User: The target is an alkylated DNA repair dioxygenase from Cyanophyceae.

Target sequence: MPSGKLFNCQMTSCGELGWISDIKGYRYSETHPNGKSWIPMPEMINNLAKDLASQIGESAYHPQTCLINYYQKGGKLGLHQDNSEKNLKPAIISISLGDDAIFLMGGNKRNFPTQEILLKSGDILILHGNSRLAFHGIKKIIPGTSSLLRNGGRLNLTIRQVY

Starting nanobody, with both chains numbered sequentially: QVQLQESGGGLEQAGDSLRLSCAASGLTSSVLMMGWFRQAPGKEREFVAYIFSSGSHTYYTNSVKGRFTISRDNAKNTVYLQMNSLKPEDTAVYYCARLNLDSSMILLRNMDYWGQGTQVTVSS

The predicted pose of the binder on its target:
Amino acid sequence: MPSGKLFNCQMTSCGELGWISDIKGYRYSETHPNGKSWIPMPEMINNLAKDLASQIGESAYHPQTCLINYYQKGGKLGLHQDNSEKNLKPAIISISLGDDAIFLMGGNKRNFPTQEILLKSGDILILHGNSRLAFHGIKKIIPGTSSLLRNGGRLNLTIRQVY
Amino acid sequence: QVQLQESGGGLEQAGDSLRLSCAASGLTSSVLMMGWFRQAPGKEREFVAYIFSSGSHTYYTNSVKGRFTISRDNAKNTVYLQMNSLKPEDTAVYYCARLNLDSSMILLRNMDYWGQGTQVTVSS
Repeated sequence: MPSGKLFNCQMTSCGELGWISDIKGYRYSETHPNGKSWIPMPEMINNLAKDLASQIGESAYHPQTCLINYYQKGGKLGLHQDNSEKNLKPAIISISLGDDAIFLMGGNKRNFPTQEILLKSGDILILHGNSRLAFHGIKKIIPGTSSLLRNGGRLNLTIRQVY
Repeated sequence: QVQLQESGGGLEQAGDSLRLSCAASGLTSSVLMMGWFRQAPGKEREFVAYIFSSGSHTYYTNSVKGRFTISRDNAKNTVYLQMNSLKPEDTAVYYCARLNLDSSMILLRNMDYWGQGTQVTVSS
């Protein structure tokens, strides 16, 4: 996967656009592979993203997609950049739910040192400006650190403007 | 130096109202978001309410929606938490906090300044 290797992790999208990975490559699409529109982004998520973006000076922020990652026990996401959007200036807003995760935060080149950041259920992380293209990943999920999700694991919502 | 001072805590009965104040000093023009958090005995500190610098955008944790109202008076550099219809589960130390959004990586839980806290106790 060009954005990093996923292990024990399921992915889908909601909003105007969704992420598609198939033999034709990786892209954002208005249409789900089943031929239907993506499930709409929840109003609360859309409004939260706009309000947070306005506080960092992005008053025209348009949430177009919310990538949804569910990490099971042993789930990982290798170090990567989020650089598939046609417009790379808008912030990335990430919401963590469920079990704790060790998040890796690096610099704008793959070989830069990384720092480990504990992300807990309810945490919101914003990457903008000089951090928008920073390499990052999930080192591991810490099982049993939250009872929010019935089947355990970690759910991450990543809100993006694409265009 | 930024300093946050909470006041207004106390002992109340269920159903009563209480208003907390957070006076801020040493603020810079870049202060964008302030909020209230609470920590019950034996629990982690949890988000209660945020108010953005514009004053009109507010967010609440679900357990306090419709009962608590956050507001601010920018002329006094003061943030308020009006707590109505108090319940025993609202018993906690309430902390005022400020987030400066100048960083390019922002974790909202990592407020850059915290007050000392004010105790709210709600008896049944």

Model: Every structure and binding outcome here is computed rather than measured.

User: Binder Ser104 touches target His128, Asn130 and Ser131, and binder Met105 rests on the target's Met105, Ile117, Leu125 and Leu127. What's the predicted effect of glutamine in place of Ser104 plus tyrosine in place of Met105?

Model: Negative, so the start remains the running best. The mutant has no reliable pose. Either larger side chain may crowd the interface, but this pair cannot show which.

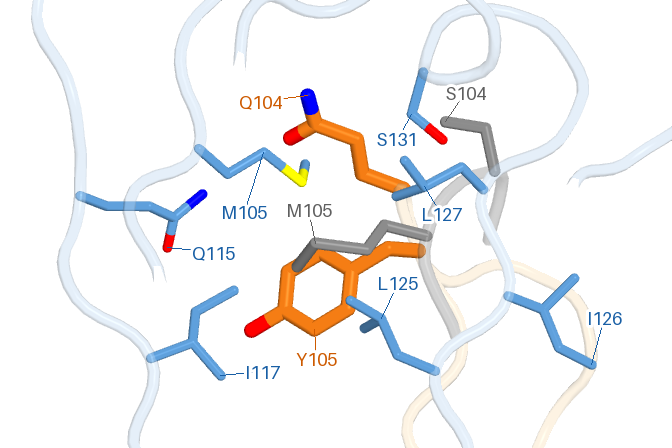
Glutamine in place of Ser104 and tyrosine in place of Met105 near target Leu125, Leu127 and Ser131, with old side chains gray, new ones orange and target residues blue. Only one of the repeated predictions is pictured each time, with dashes for its possible hydrogen bonds; a bond that most other predictions lack is treated as absent in the text.

User: Binder Ile106 makes a backbone-to-backbone hydrogen bond with target Ile126. Is the mutant with phenylalanine in place of Ile106 a tighter or looser binder than the running best?

Model: Looser, by prediction. No dependable pose emerges; perhaps the ring cannot fit while the backbones stay paired.

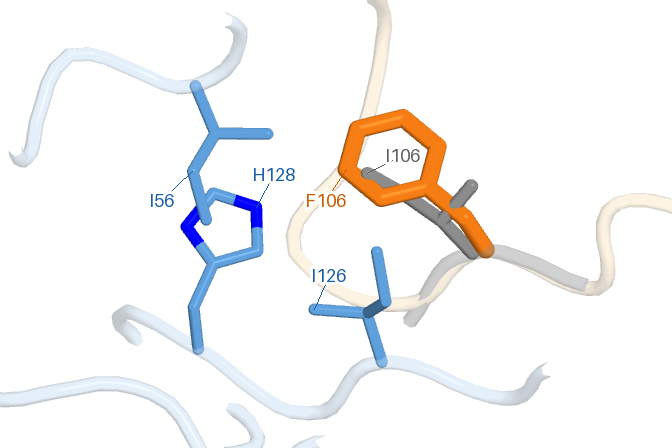
Phenylalanine in place of Ile106, with target Ile56, Ile126 and His128.

User: Binder Gly55, in CDR2, has no steady target contact. What's the verdict on aspartate in place of Gly55?

Model: Favorable: stronger predicted binding, and the change is kept. The aspartate sits near the like charge of target Asp51, which doesn't explain a gain. Rearrangement around target Gln55 might: it gains contacts with binder Val31 and Leu99 while losing a hydrogen bond to binder Ser53.

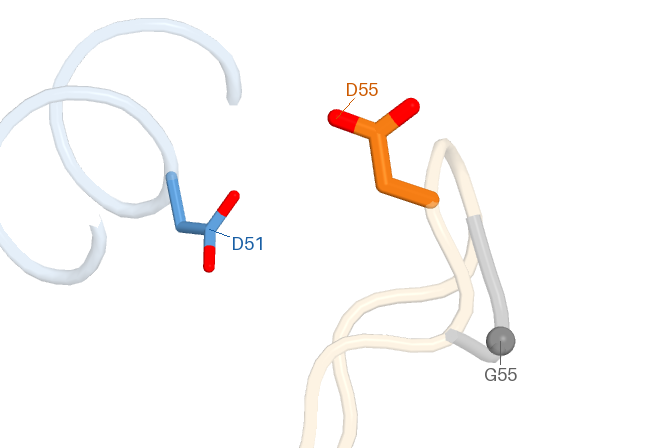
Aspartate in place of Gly55 near target Asp51, with the old binder laid onto the new pose.

User: Binder Met33, in CDR1, lies against target Gln55 and hydrogen-bonds to it through the backbone. Does histidine in place of Met33 compromise recognition?

Model: Yes, predicted recognition is badly compromised. Histidine still touches target Gln55, but the backbone bonds from binder positions 31 and 33 disappear, along with some packing elsewhere. The rigid ring may displace the loop.

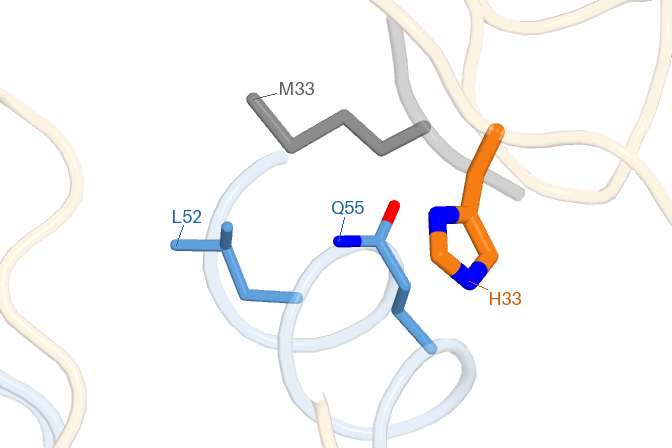
Histidine in place of Met33, with target Leu52 and Gln55.

User: Binder Phe52, in CDR2, covers Leu48, Asp51, Leu52 and Gln55 on a target helix. What's the effect of serine in place of Phe52?

Model: Strongly negative in the prediction, with no settled pose. A small polar side chain probably leaves the target's leucines without a hydrophobic partner.

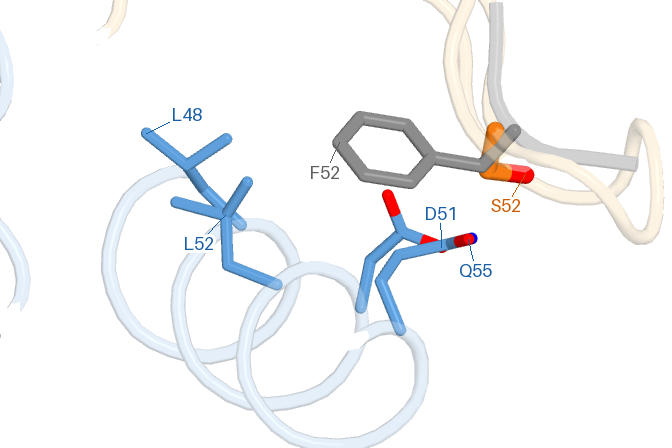
Serine in place of Phe52, with target Leu48, Asp51, Leu52 and Gln55.

User: Binder Ser104, in CDR3, pairs backbones with target His128, nestles against the following loop and hydrogen-bonds to its Ser131. Is binding tighter or looser with just glutamine in place of Ser104?

Model: Looser, as modelled. Glutamine preserves the pairing and bonds to the backbone of target Asn130, but loses target Ser131. Serine's short reach seems to suit this loop better.

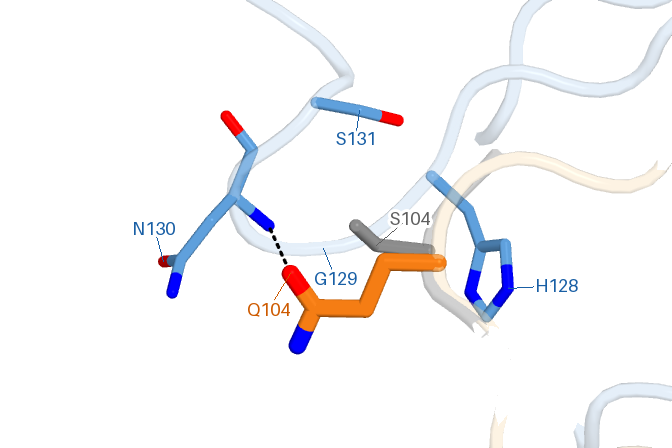
Glutamine in place of Ser104, with target His128 through Ser131.

User: What's the verdict on lysine in place of Phe52, the binder's ring over target Leu48 and Leu52?

Model: Unfavorable: much weaker predicted binding. The mutant cannot be placed with confidence. Any attraction to target Asp51 apparently fails to replace the ring's packing.

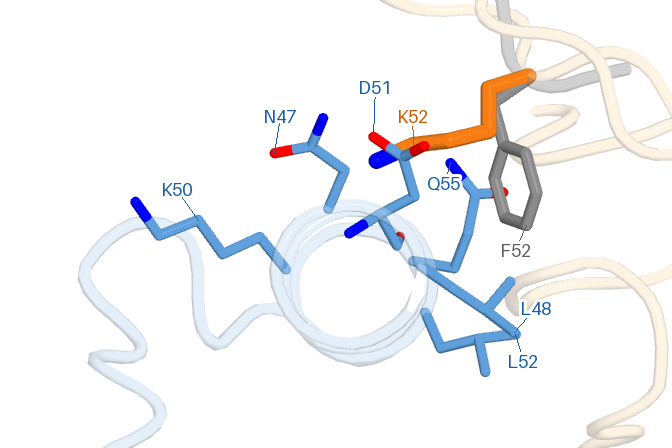
Lysine in place of Phe52, laid onto the earlier pose beside target Leu48, Asp51 and Leu52.

User: Binder Val31 bonds through its backbone to target Gln55, and binder His57 hydrogen-bonds to target Asp51. Do asparagine in place of Val31 and leucine in place of His57 together compromise recognition?

Model: No, predicted recognition improves, and both are carried forward. Binder Asn31 has no steady contact, while Leu57 leans on target Asn47 and Asp51. Binder Ser53 and Ser54 gain hydrogen bonds to that aspartate, possibly outweighing a lost salt bridge between binder Glu44 and target Lys120. Neither change can be credited alone.

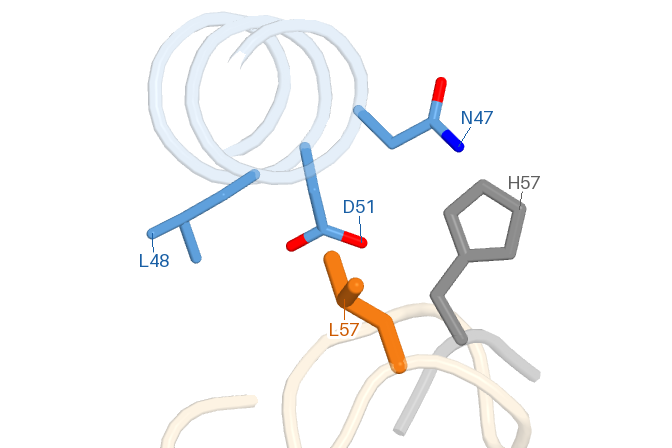
Leucine in place of His57, with target Asn47, Leu48 and Asp51.

User: The backbone of binder Ser54 now bonds to target Asp51. What's the effect of lysine in place of Ser54?

Model: Positive, by prediction, giving a new running best. The backbone bond persists, so contacts don't explain the gain. The positive charge may ease repulsion between binder Asp55 and target Asp51.

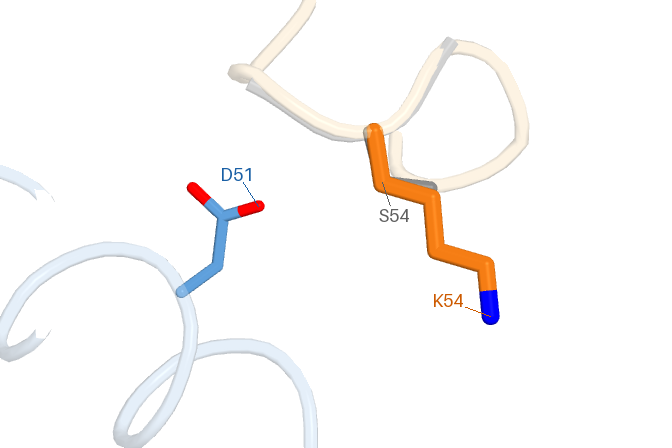
Lysine in place of binder Ser54, with target Asp51.

User: Binder Arg109, in CDR3, forms a salt bridge with target Asp123, bonds to the backbone of target Leu118 and touches target Lys120. Is binding tighter or looser with alanine in place of Arg109?

Model: Far looser, as computed. Alanine only grazes target Asp123, and losing both charge and reach is the likely cause.

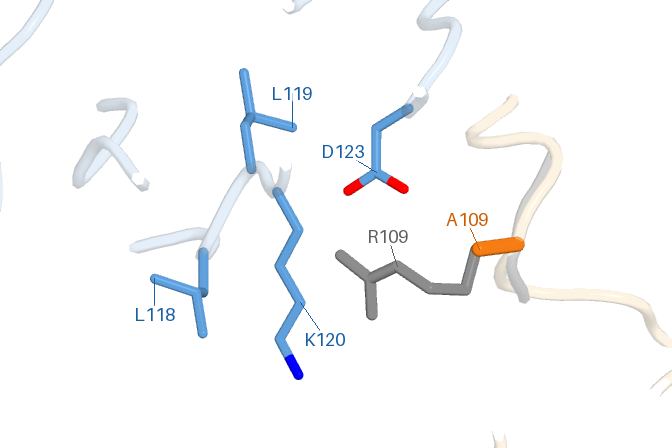
Alanine in place of Arg109, with target Leu118, Lys120 and Asp123.

User: In the running best, binder Phe52 contacts target Leu48 and Leu52. What's the verdict on arginine in place of Phe52?

Model: Unfavorable: much weaker binding is expected. Arginine leaves the leucines and merely brushes target Ser54 and Gln55, while binder Ser53 loses its bonds to target Asp51. As with serine and lysine, a polar replacement seems ill suited to this hydrophobic patch.

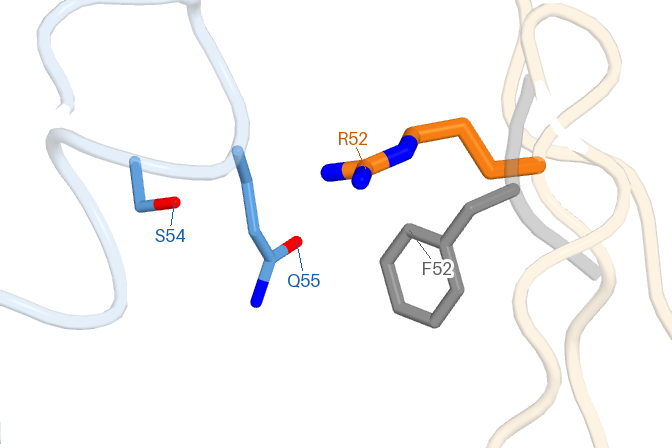
Arginine in place of Phe52 near target Ser54 and Gln55, with the old binder laid onto the new pose.

User: Binder Ser104 still bonds to target His128 and Ser131. Does arginine in place of Ser104 compromise recognition?

Model: Yes, severely, according to the prediction. Arginine's backbone bonds to target Ser131, but the pairing with target His128 is gone. Together with glutamine, this suggests there is little room for long side chains.

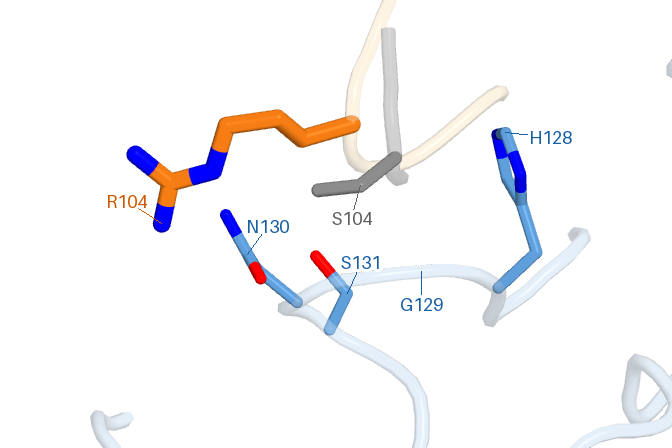
Arginine in place of Ser104, with target His128 through Ser131.

User: Binder Met105 sits among the target's Met105, Ile117, Leu125 and Leu127. What's the predicted effect of aspartate in place of Met105?

Model: Strongly negative, and no trustworthy pose results. Burying a short, charged side chain among these nonpolar strand residues would probably be costly.

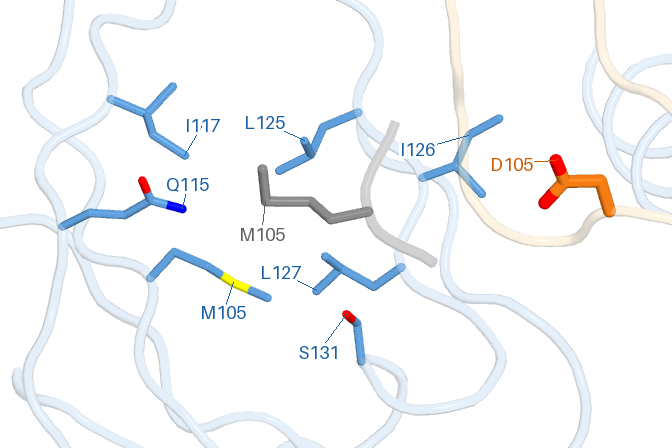
Aspartate in place of binder Met105, laid onto the earlier pose beside target Met105, Ile117, Leu125 and Leu127.

User: Is binding tighter or looser with tyrosine in place of Arg109, the binder's link to target Leu118, Lys120 and Asp123?

Model: Far looser in the prediction, with the pose left uncertain. Tyrosine is large but cannot form the salt bridge, so size alone appears insufficient.

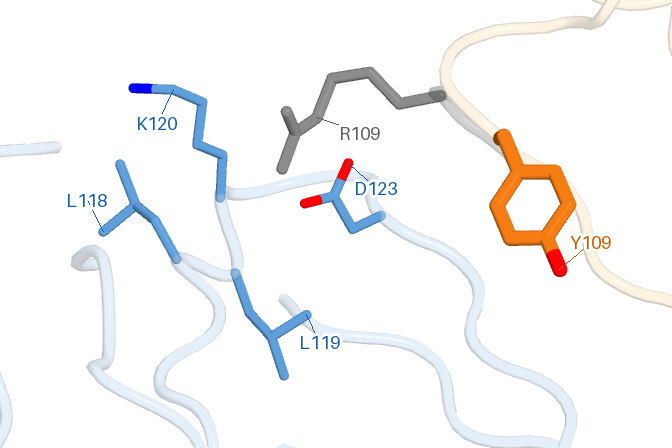
Tyrosine in place of Arg109, laid onto the earlier pose beside target Leu118, Lys120 and Asp123.

User: Binder Leu107, in CDR3, rests against target Asp123. What's the verdict on asparagine in place of Leu107?

Model: Unfavorable: much weaker modelled binding. Asparagine touches target Leu125 instead, and binder Tyr59 loses its hold on target Gly122. An amide may be poorly satisfied in these largely hydrophobic surroundings.

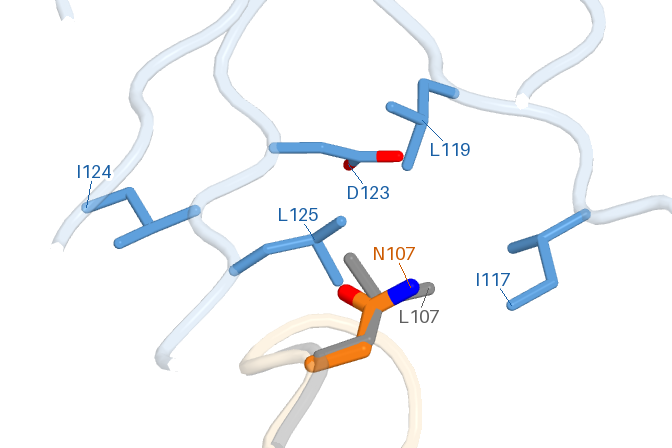
Asparagine in place of Leu107, with target Ile117, Leu119, Asp123 and Leu125.

User: Binder Leu32, in CDR1, makes only glancing contact with target Gln55. Does tyrosine in place of Leu32 compromise recognition?

Model: No, predicted recognition improves, and this becomes the running best. Tyrosine has no steady target contact, so it may act by repositioning CDR2. Binder Phe52 and Asp55 gain contacts with target Gln55, and binder Lys54 bonds to the backbone of target Ser54. In exchange, binder Phe52 leaves target Leu48 and binder Ser53 loses its bonds to target Asp51.

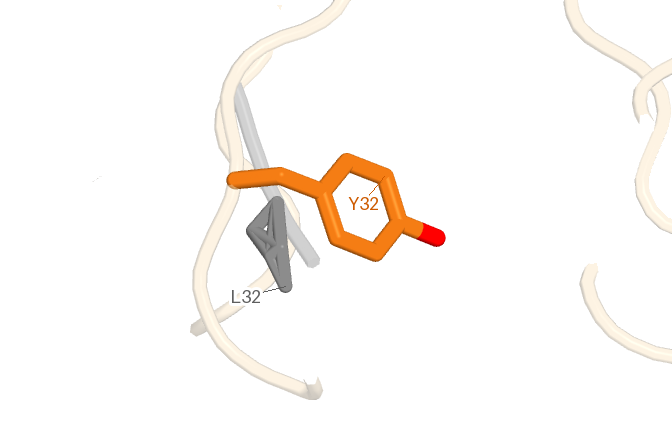
Tyrosine in place of Leu32, with the old binder laid onto the new pose and no target residue near enough to draw.

User: Binder Arg109 retains its contacts with target Leu118, Lys120 and Asp123. What's the predicted effect of lysine in place of Arg109?

Model: Negative. Lysine keeps the salt bridge to target Asp123 but loses the other partners. Charge seems to do part of the job, with arginine's longer, branched end supplying the rest.

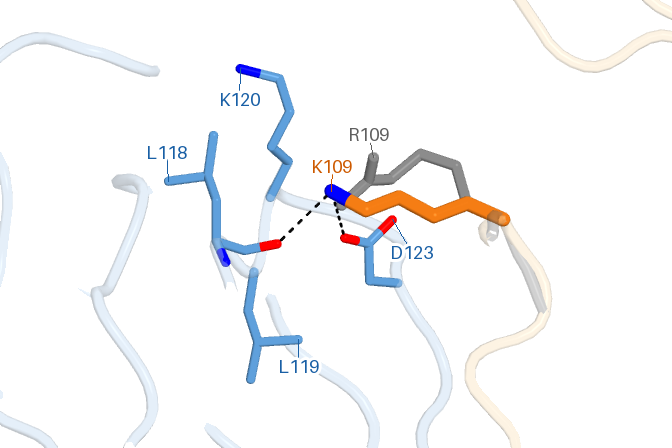
Lysine in place of Arg109, with target Leu118, Lys120 and Asp123.

User: Binder Leu107 now touches target Leu119 and Asp123. Is binding tighter or looser with phenylalanine in place of Leu107?

Model: Neither; predicted affinity roughly matches the running best, so leucine stays. The ring adds contacts with target Ile117 and Leu125, while binder Met105 loses target Leu125. The gain and loss may cancel.

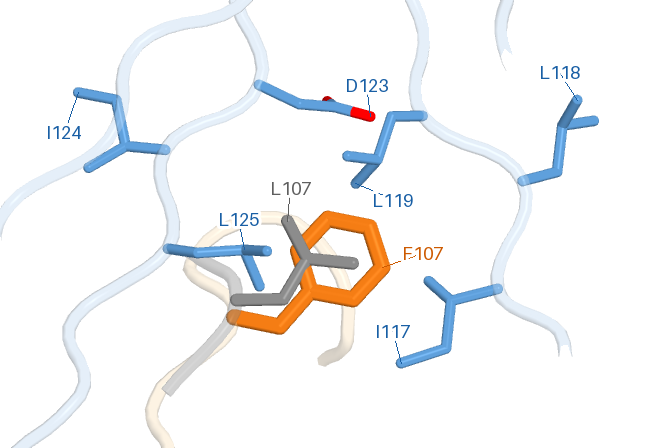
Phenylalanine in place of Leu107, with target Ile117, Leu119, Asp123 and Leu125.

User: Which design is best overall?

Model: The one carrying Asn31, Tyr32, Lys54, Asp55 and Leu57. It is predicted to bind far better than the start, with a confidently modelled interface.

Its sequence: QVQLQESGGGLEQAGDSLRLSCAASGLTSSNYMMGWFRQAPGKEREFVAYIFSKDSLTYYTNSVKGRFTISRDNAKNTVYLQMNSLKPEDTAVYYCARLNLDSSMILLRNMDYWGQGTQVTVSS

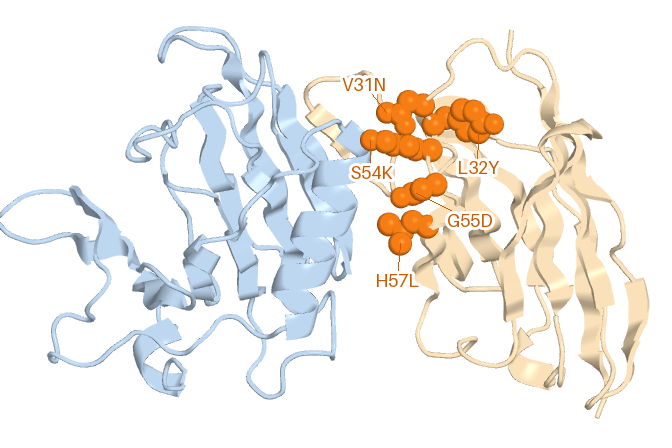
The whole final complex, with the target pale blue, the binder pale orange and side chains that differ from the start as orange spheres.

User: What does this target want from a binder?

Model: The predictions favor a CDR3 that runs along a target strand, with binder positions 104, 106 and 108 pairing backbones with target His128, Ile126 and Ile124. On the binder, they prefer a small serine at 104, methionine in the hydrophobic patch at 105, isoleucine over phenylalanine at 106, and leucine or phenylalanine at 107. Arginine at 109 is favored, reaching both target Asp123 and the backbone of target Leu118.

Against the target helix, they favor a hydrophobic ring at binder position 52. The predicted gains come from nearby CDR1 and CDR2 positions, often apparently indirectly, though histidine at 33 fares badly. They argue against polar or charged replacements at binder positions 52, 105 and 107, long side chains at 104, and giving up the positive charge at 109.